The target is a DUF6898 domain-containing protein from Novispirillaceae.

Target sequence: MELVVGKACMVAPSSDEVLFEIRILGNSAQVSAIHVPTNTEVKVVCPAALPAALMQKAALRRLLWVLGRPKRP

Starting nanobody, numbered sequentially along the chain: QVQLQESGGGLVQAGGSLRLSCAASRSISGIEFMNWYRQPPGMQRELVATIMLDGDIYYADSVKGRFTISRDRARNTVYLQMNSLKPEDTGVYYCNAEYIDYYTGPFYNYWGQGTQVTVSS

A model of the two together, with the target as the first chain:
């Protein structure tokens, strides 16, 4: 499996560097998006047949949601 | 748990049309991917179309220009409009949804029971 790394422009309160990892698991792909400055990681599961750009878009959307939420106790 | 129920399959002549529906038992508002797959006789299941949370859409090359995926959030239903049907489109069509519970962390991947589509020449 080859690690796929991309950058996205973020408006979040921290640094704008995001890394992606795609793992193919049969008919599905597990996509991680990692916000490097905060060491925040999210995962989504996608159809493996999707273009990587759409996989990364879904993972980034989830990451931005997580980064923008209120902290939990 | 989310239950998915497909409907709208049947027998149709080549060149005809069918509309498939996938009704969800709960809200689909937070589901990142709503997918249609198909399994032709004796072959493995293949992705047909995807509609994403933000409305982005993907089609397999074999169906582009003939099939249209759409979503009605108020009815918790996803549709697949299939036009210009060919015998190669014959198979069992499955609705599939991915749900991620951010706070608990588990991935949920739900499948319907399938609906048969048969396209005669």
């Amino acid at each position: 499996m080859e690690l796929v790394v991309g950058k996205a422009c973020m408006v979040a309160p921290s640094s704008d560097e995001v890394l992606f990892e795609i793992r193919i698991l049969g008919n599905s792909a597990q996509v991680s998006a990692i916000h490097v400055p905060t060491n925040t990681e999210v995962k989504v599961v996608c159809p493996a047949a999707l273009p990587a750009a759409l996989m990364q878009k879904a993972a980034l959307r989830r990451l931005l949601w997580v980064l923008g939420r209120p902290k939990r106790p | 748990q989310v239950q998915l129920q497909e409907s709208g399959g049947g027998l149709v002549q080549a060149g005809g049309s069918l509309r498939l529906s996938c009704a969800a038992s709960r809200s689909i508002s937070g589901i990142e991917f709503m997918n249609w797959y198909r399994q032709p006789p004796g072959m493995q299941r293949e992705l047909v179309a995807t509609i994403m949370l933000d409305g982005d859409i993907y089609y397999a090359d074999s169906v582009k220009g003939r099939f249209t995926i759409s979503r009605d959030r108020a009815r918790n239903t996803v549709y697949l409009q299939m036009n210009s049907l060919k015998p190669e489109d014959t198979g069992v069509y499955y609705c599939n949804a991915e749900y991620i519970d951010y706070y608990t962390g588990p991935f949920y991947n739900y499948w319907g029971q399938g609906t048969q589509v048969t396209v005669s020449s």

Every structure and every effect on binding here is computed rather than measured.

In the binder's CDR3, Y102 rests against target W65 and V66. Is the Y102E mutant predicted to bind better, worse or about the same? About the same. The glutamate gives up that packing, but a backbone hydrogen bond forms with target R62, while binder N35 and Y103 reach target P47 and R69. These gains may offset the loss. The starting design stays.

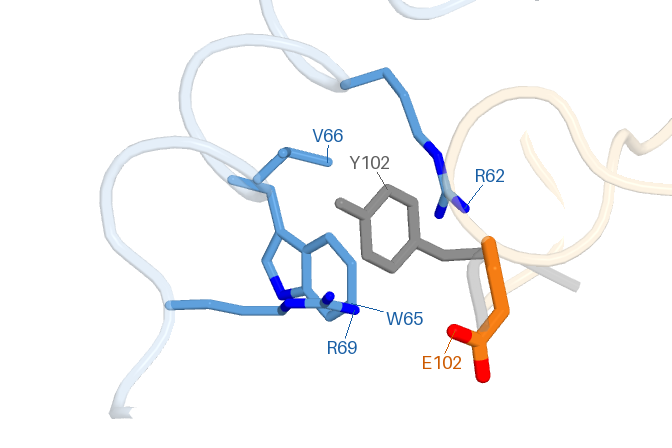
Y102E near target R62, W65, V66 and R69, with the old side chain gray, the new one orange and target residues blue. Here and below, any dashes link polar atoms that lie close in one sampled model; a bond that most other predictions lack is treated as absent in the text.

Binder D56 forms a salt bridge with target K57, Y102 lies on W65 and V66, and Y103 grazes W65 and R72. Would discarding the mutant with D56L, Y102D and Y103F mean missing a better predicted binder? No, it comes out level, and we keep the starting design. L56 packs against target L54 and K57, and D102 has no stable contact. F103 takes over W65 and V66, touches R62 and makes a backbone hydrogen bond with K43. Binder E32 loses its salt bridge to target R61, so gains and losses perhaps cancel.

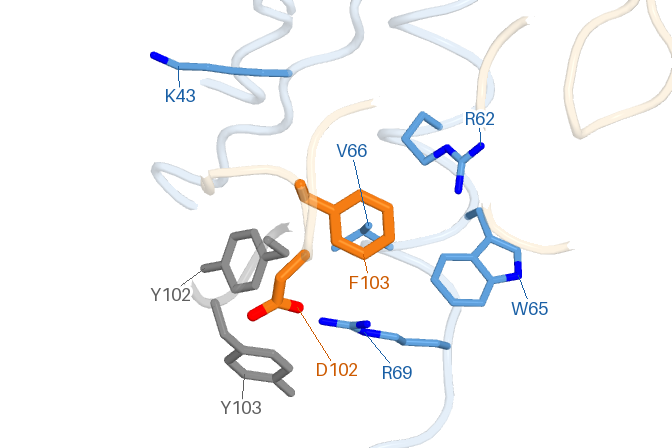
Y103F and Y102D near target K43, R62, W65 and V66, with the old binder laid onto the new pose.

In CDR2, binder Y58 covers target L50 and P51. Does Y58L reduce predicted affinity? Yes, it does. Leucine touches the same residues, but a branched side chain probably covers them less well than a flat ring, which stacks readily on proline.

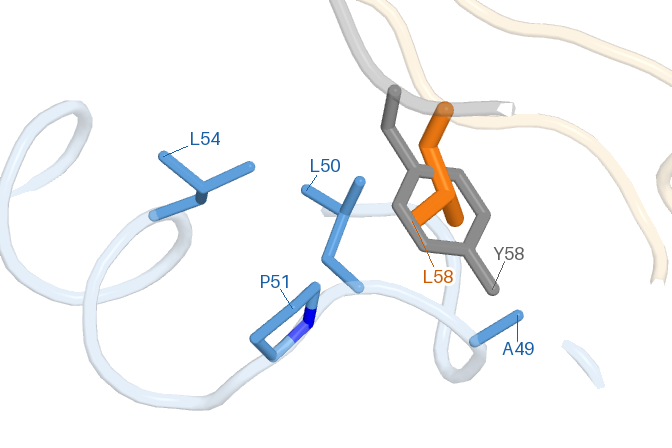
Y58L beside target L50 and P51.

How would you rate Y58A, which removes that ring from target L50 and P51: better, worse or a tie? The prediction is worse. Alanine only brushes L50, P51 and L54, and seems too small to cover this hydrophobic patch. New CDR3 contacts with target R62 do not compensate.

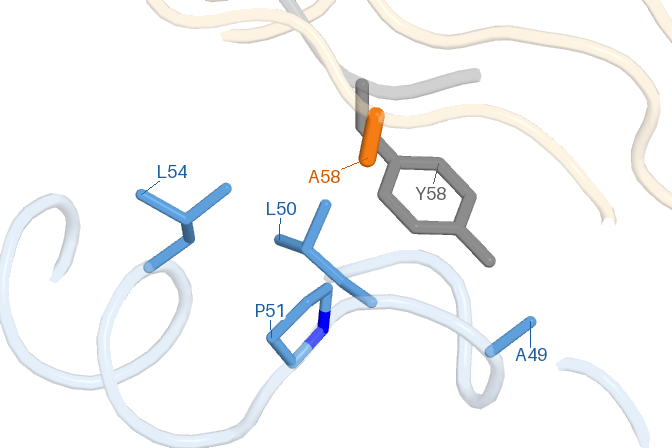
Y58A beside target L50, P51 and L54.

Y58I puts isoleucine where the tyrosine meets target L50 and P51. Would we miss a better binder by passing it over? No, predicted binding declines. Isoleucine keeps both partners and adds L54, while binder L47 loses target A49. Hydrophobicity alone appears insufficient, so Y58 stays.

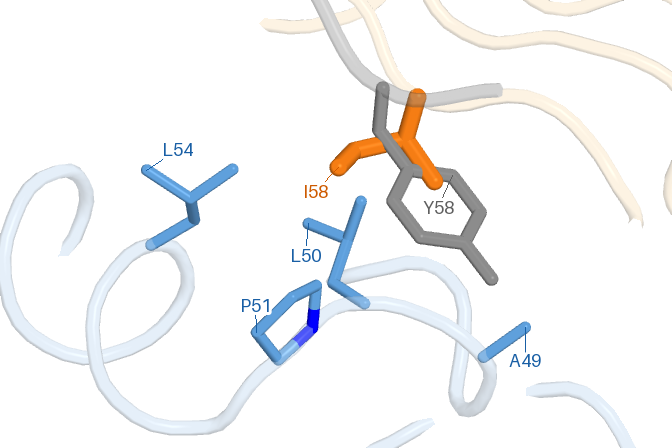
Y58I beside target A49, L50, P51 and L54.

Binder T50, also in CDR2, sits against target L50. Does T50R weaken predicted binding? Yes, severely. The mutant cannot be placed on the target with confidence, so we have no new contacts to read. A long, charged side chain plausibly cannot fit where a small one meets leucine.

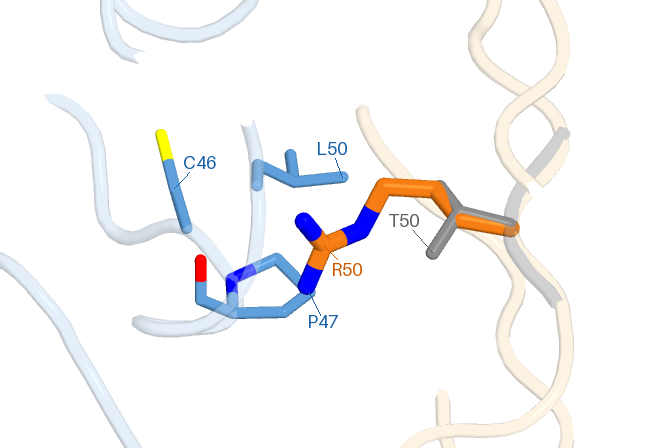
T50R near target C46, P47 and L50, with the mutant laid onto the earlier design's pose.

In CDR3, binder E98 only skims target V45. What is your call on E98I: better, worse or a tie? It is predicted to be better, and becomes the best design so far. Isoleucine packs against target V45, C46 and P47, a nonpolar stretch that likely suits it more than a carboxylate. Binder Y102 also gains packing and a backbone hydrogen bond with target R62.

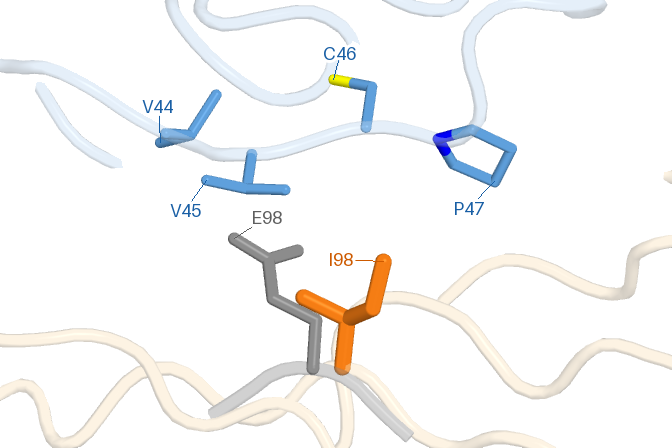
E98I beside target V44, V45, C46 and P47.

In CDR1, binder F33 nestles among target C46, P47, L50 and A58. Would skipping F33Y cost us a better binder? No, predicted binding falls steeply. The ring keeps the same partners, so the contacts do not explain the drop. Perhaps this snug, nonpolar pocket has neither room nor a hydrogen-bonding partner for the added hydroxyl.

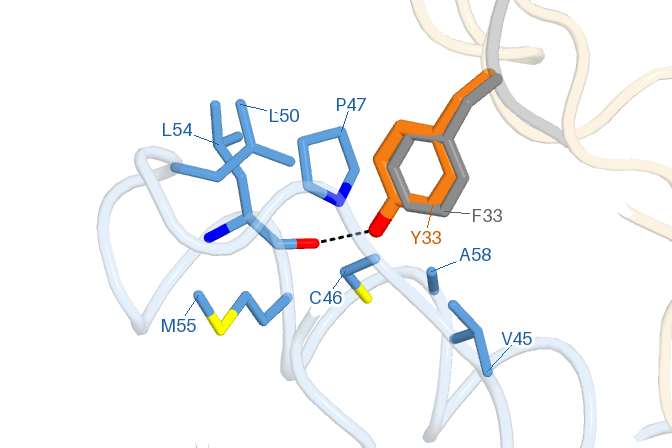
F33Y among target C46, P47, L50 and A58.

Binder I57 and Y99 make no lasting contact with the target, while F107 leans on target V45. Do I57T, Y99R and F107V together lower predicted affinity? No, they raise it, and all three join E98I in the best design so far. T57 just grazes target L54, R99 stays clear, and V107 keeps V45. Binder I98 actually loses V45 and C46, and L47 loses P47. The contacts offer no explanation, and no single mutation can take the credit.

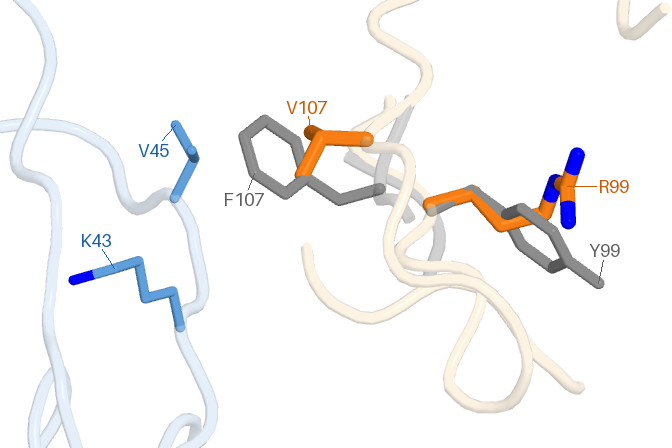
F107V and Y99R, with target K43 and V45.

Binder Y102 now lies against target R61, R62 and W65, with a backbone hydrogen bond to R62. Where does Y102R land: ahead, behind or level? Behind, by prediction. Arginine keeps the hydrogen bond and W65 but loses the packing on both target arginines. An aromatic ring can lie along those side chains, whereas another positive charge may be repelled.

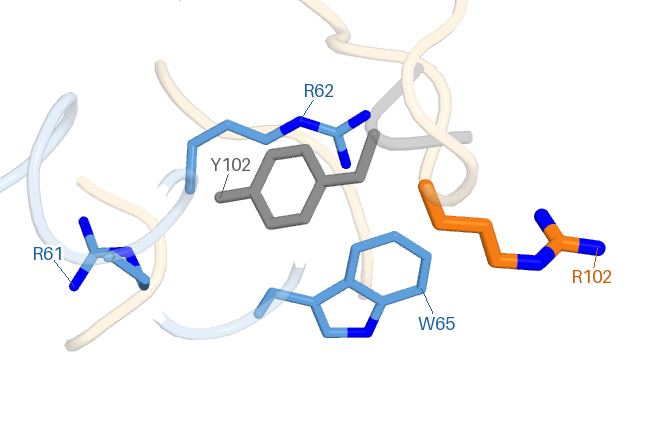
Y102R beside target R61, R62 and W65.

Next door, binder Y103 touches target W65. If we set Y103L aside, do we lose a better binder? No, it is predicted to bind less well. Leucine still reaches W65, and binder L47 regains target P47, so the contacts alone give no reason. An aromatic ring may simply fit tryptophan better.

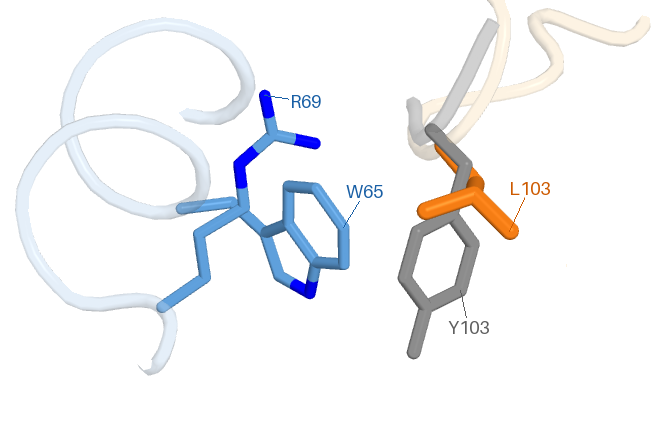
Y103L near target W65 and R69.

Binder E32, in CDR1, rests on target A58 and forms a salt bridge with R61. Does E32G reduce predicted affinity? Yes, by a wide margin. Glycine holds neither contact, binder M52 loses target A58, and Y103 loses W65. Removing the charge pair probably hurts, and glycine may also loosen the loop.

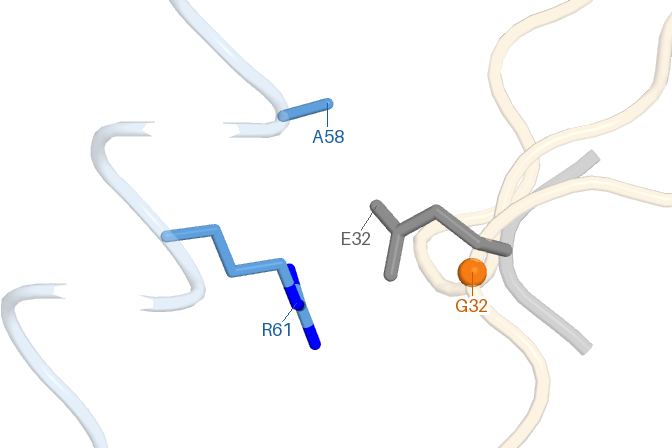
E32G near target A58 and R61.

Binder P106, in CDR3, has no persistent contact with the target. Would you mark P106E better, worse or tied? Better, the prediction says, and it joins the best design so far. Glutamate makes no lasting contact either, so the cause is unclear. Replacing proline could let the loop settle differently, or the negative charge could complement this arginine-rich face from a distance.

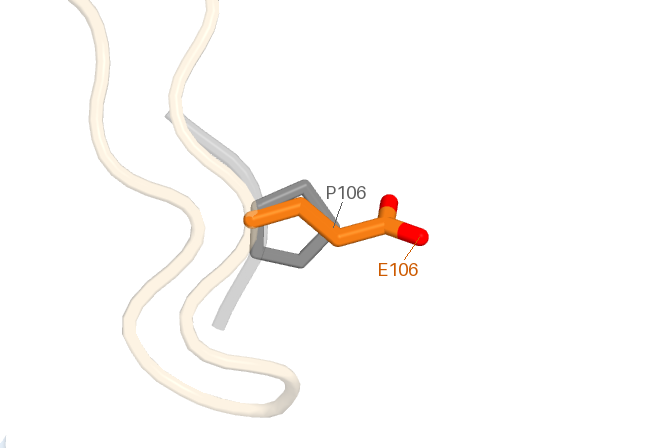
P106E, with no target residue close enough to be drawn.

Binder I98 touches target P47, R99 has no regular partner, and V107 touches target V45. Would leaving out the mutant with I98E, R99Y and V107D forfeit a better binder? No, predicted binding weakens. E98 still meets P47 and Y99 brushes R62, but D107 leaves V45. Binder Y102 loses target R61 and its hydrogen bond to R62. Acids probably suit this nonpolar stretch poorly, though the mutations' effects cannot be separated.

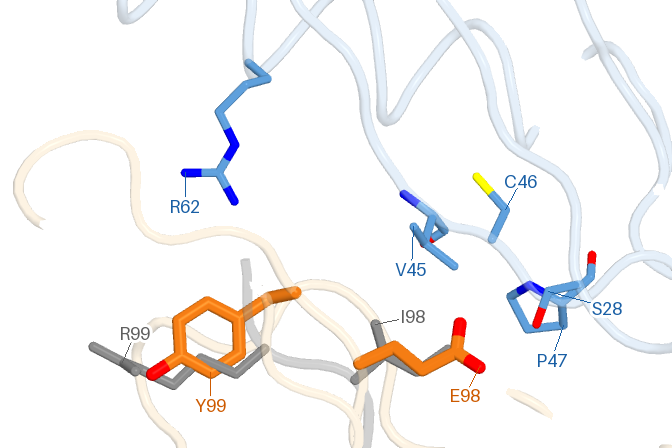
I98E and R99Y near target V45, C46, P47 and R62.

Back in CDR2, binder Y58 still covers target L50 and P51. Does Y58W cost any predicted affinity? No, it stays about the same, and we retain tyrosine. Tryptophan keeps both partners and extends to A49 and L54. Since leucine, isoleucine and alanine all fall short, an aromatic face seems to be what counts, with no evident reward for extra size.

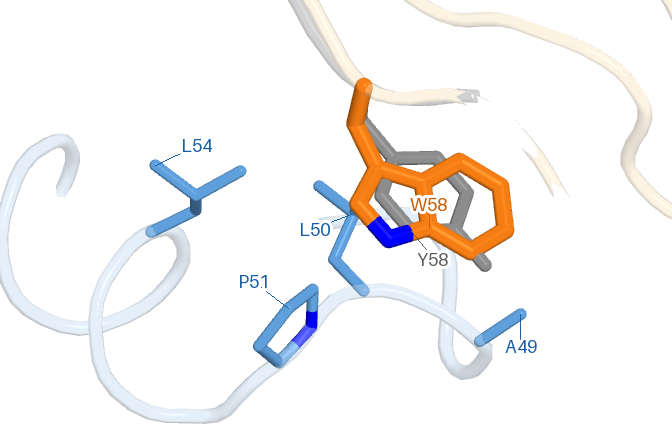
Y58W beside target A49, L50, P51 and L54.

Binder D54 forms salt bridges with target K57 and R61, Y102 lies on R61, R62 and W65, and G105 barely reaches R62. Are D54A, Y102R and G105D together better, worse or a tie? Much worse, as modelled. D105 gains a salt bridge to target R62, and R102 keeps W65 and makes backbone hydrogen bonds with R62 and R69. But A54 loses its salt bridges and R102 the packing on the arginines. Y102R is unfavorable alone in an earlier design, and losing D54 plausibly adds to the damage.

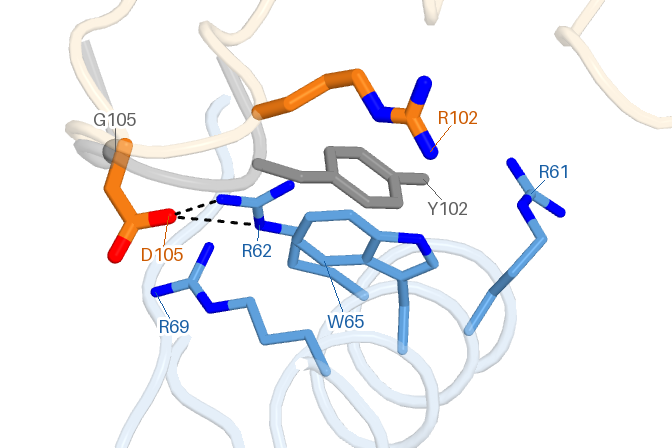
Y102R and G105D near target R61, R62, W65 and R69.

What about Y102D alone, replacing the ring that lies on target R61, R62 and W65: would dropping it mean missing a better binder? No, predicted binding declines sharply. Aspartate keeps W65 and the backbone hydrogen bond but no longer packs on the arginines, and binder D54 loses its salt bridge to target R61. With either charge failing here, the ring itself seems to matter. Acids may be tolerated in the starting design because Y102 does not yet lie on those arginines there, and in one mutant F103 steps in.

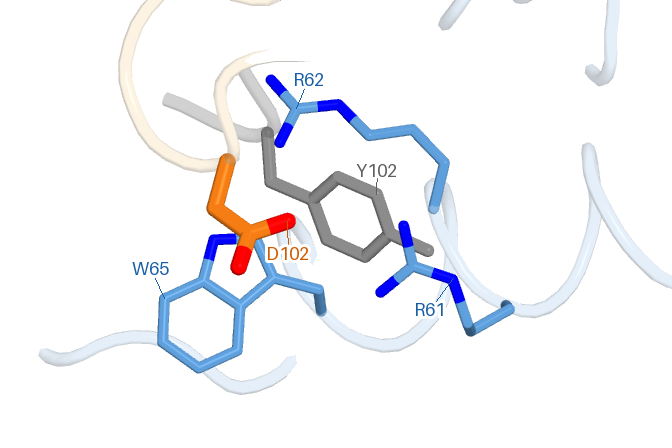
Y102D beside target R61, R62 and W65.

The best design overall carries I57T, E98I, Y99R, P106E and F107V. It is predicted to bind far better than the start, with a confidently modelled interface.

Final sequence: QVQLQESGGGLVQAGGSLRLSCAASRSISGIEFMNWYRQPPGMQRELVATIMLDGDTYYADSVKGRFTISRDRARNTVYLQMNSLKPEDTGVYYCNAIRIDYYTGEVYNYWGQGTQVTVSS

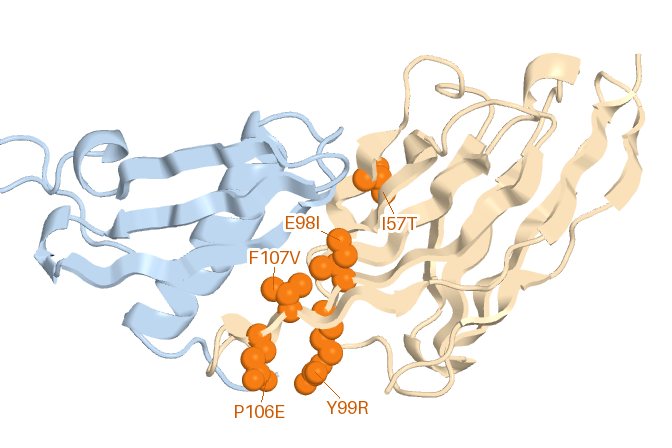
The final complex, with the target pale blue, the binder pale orange and side chains that differ from the start as orange spheres.

So what does this target want from a binder? Along its nonpolar surface, from V44 to L54 and on to A58, the predictions favor close hydrophobic packing. That means binder phenylalanine at 33, a small residue such as threonine at 50, an aromatic ring at 58 and isoleucine at 98, supported by M52, I100 and V107. On the target's basic helix, they favor binder E32 and D54 pairing with R61, D54 and D56 pairing with K57, and tyrosines at 102 and 103 against the arginines and W65. Glutamate at binder 106 is also favored, without direct contact.

The predictions argue against a hydroxyl on the ring at 33, arginine at 50, aliphatic residues at 58, leucine at 103 and glycine at 32. They also disfavor acids at 98 and probably 107, and a charge at 102 once its ring has settled against the target's arginines.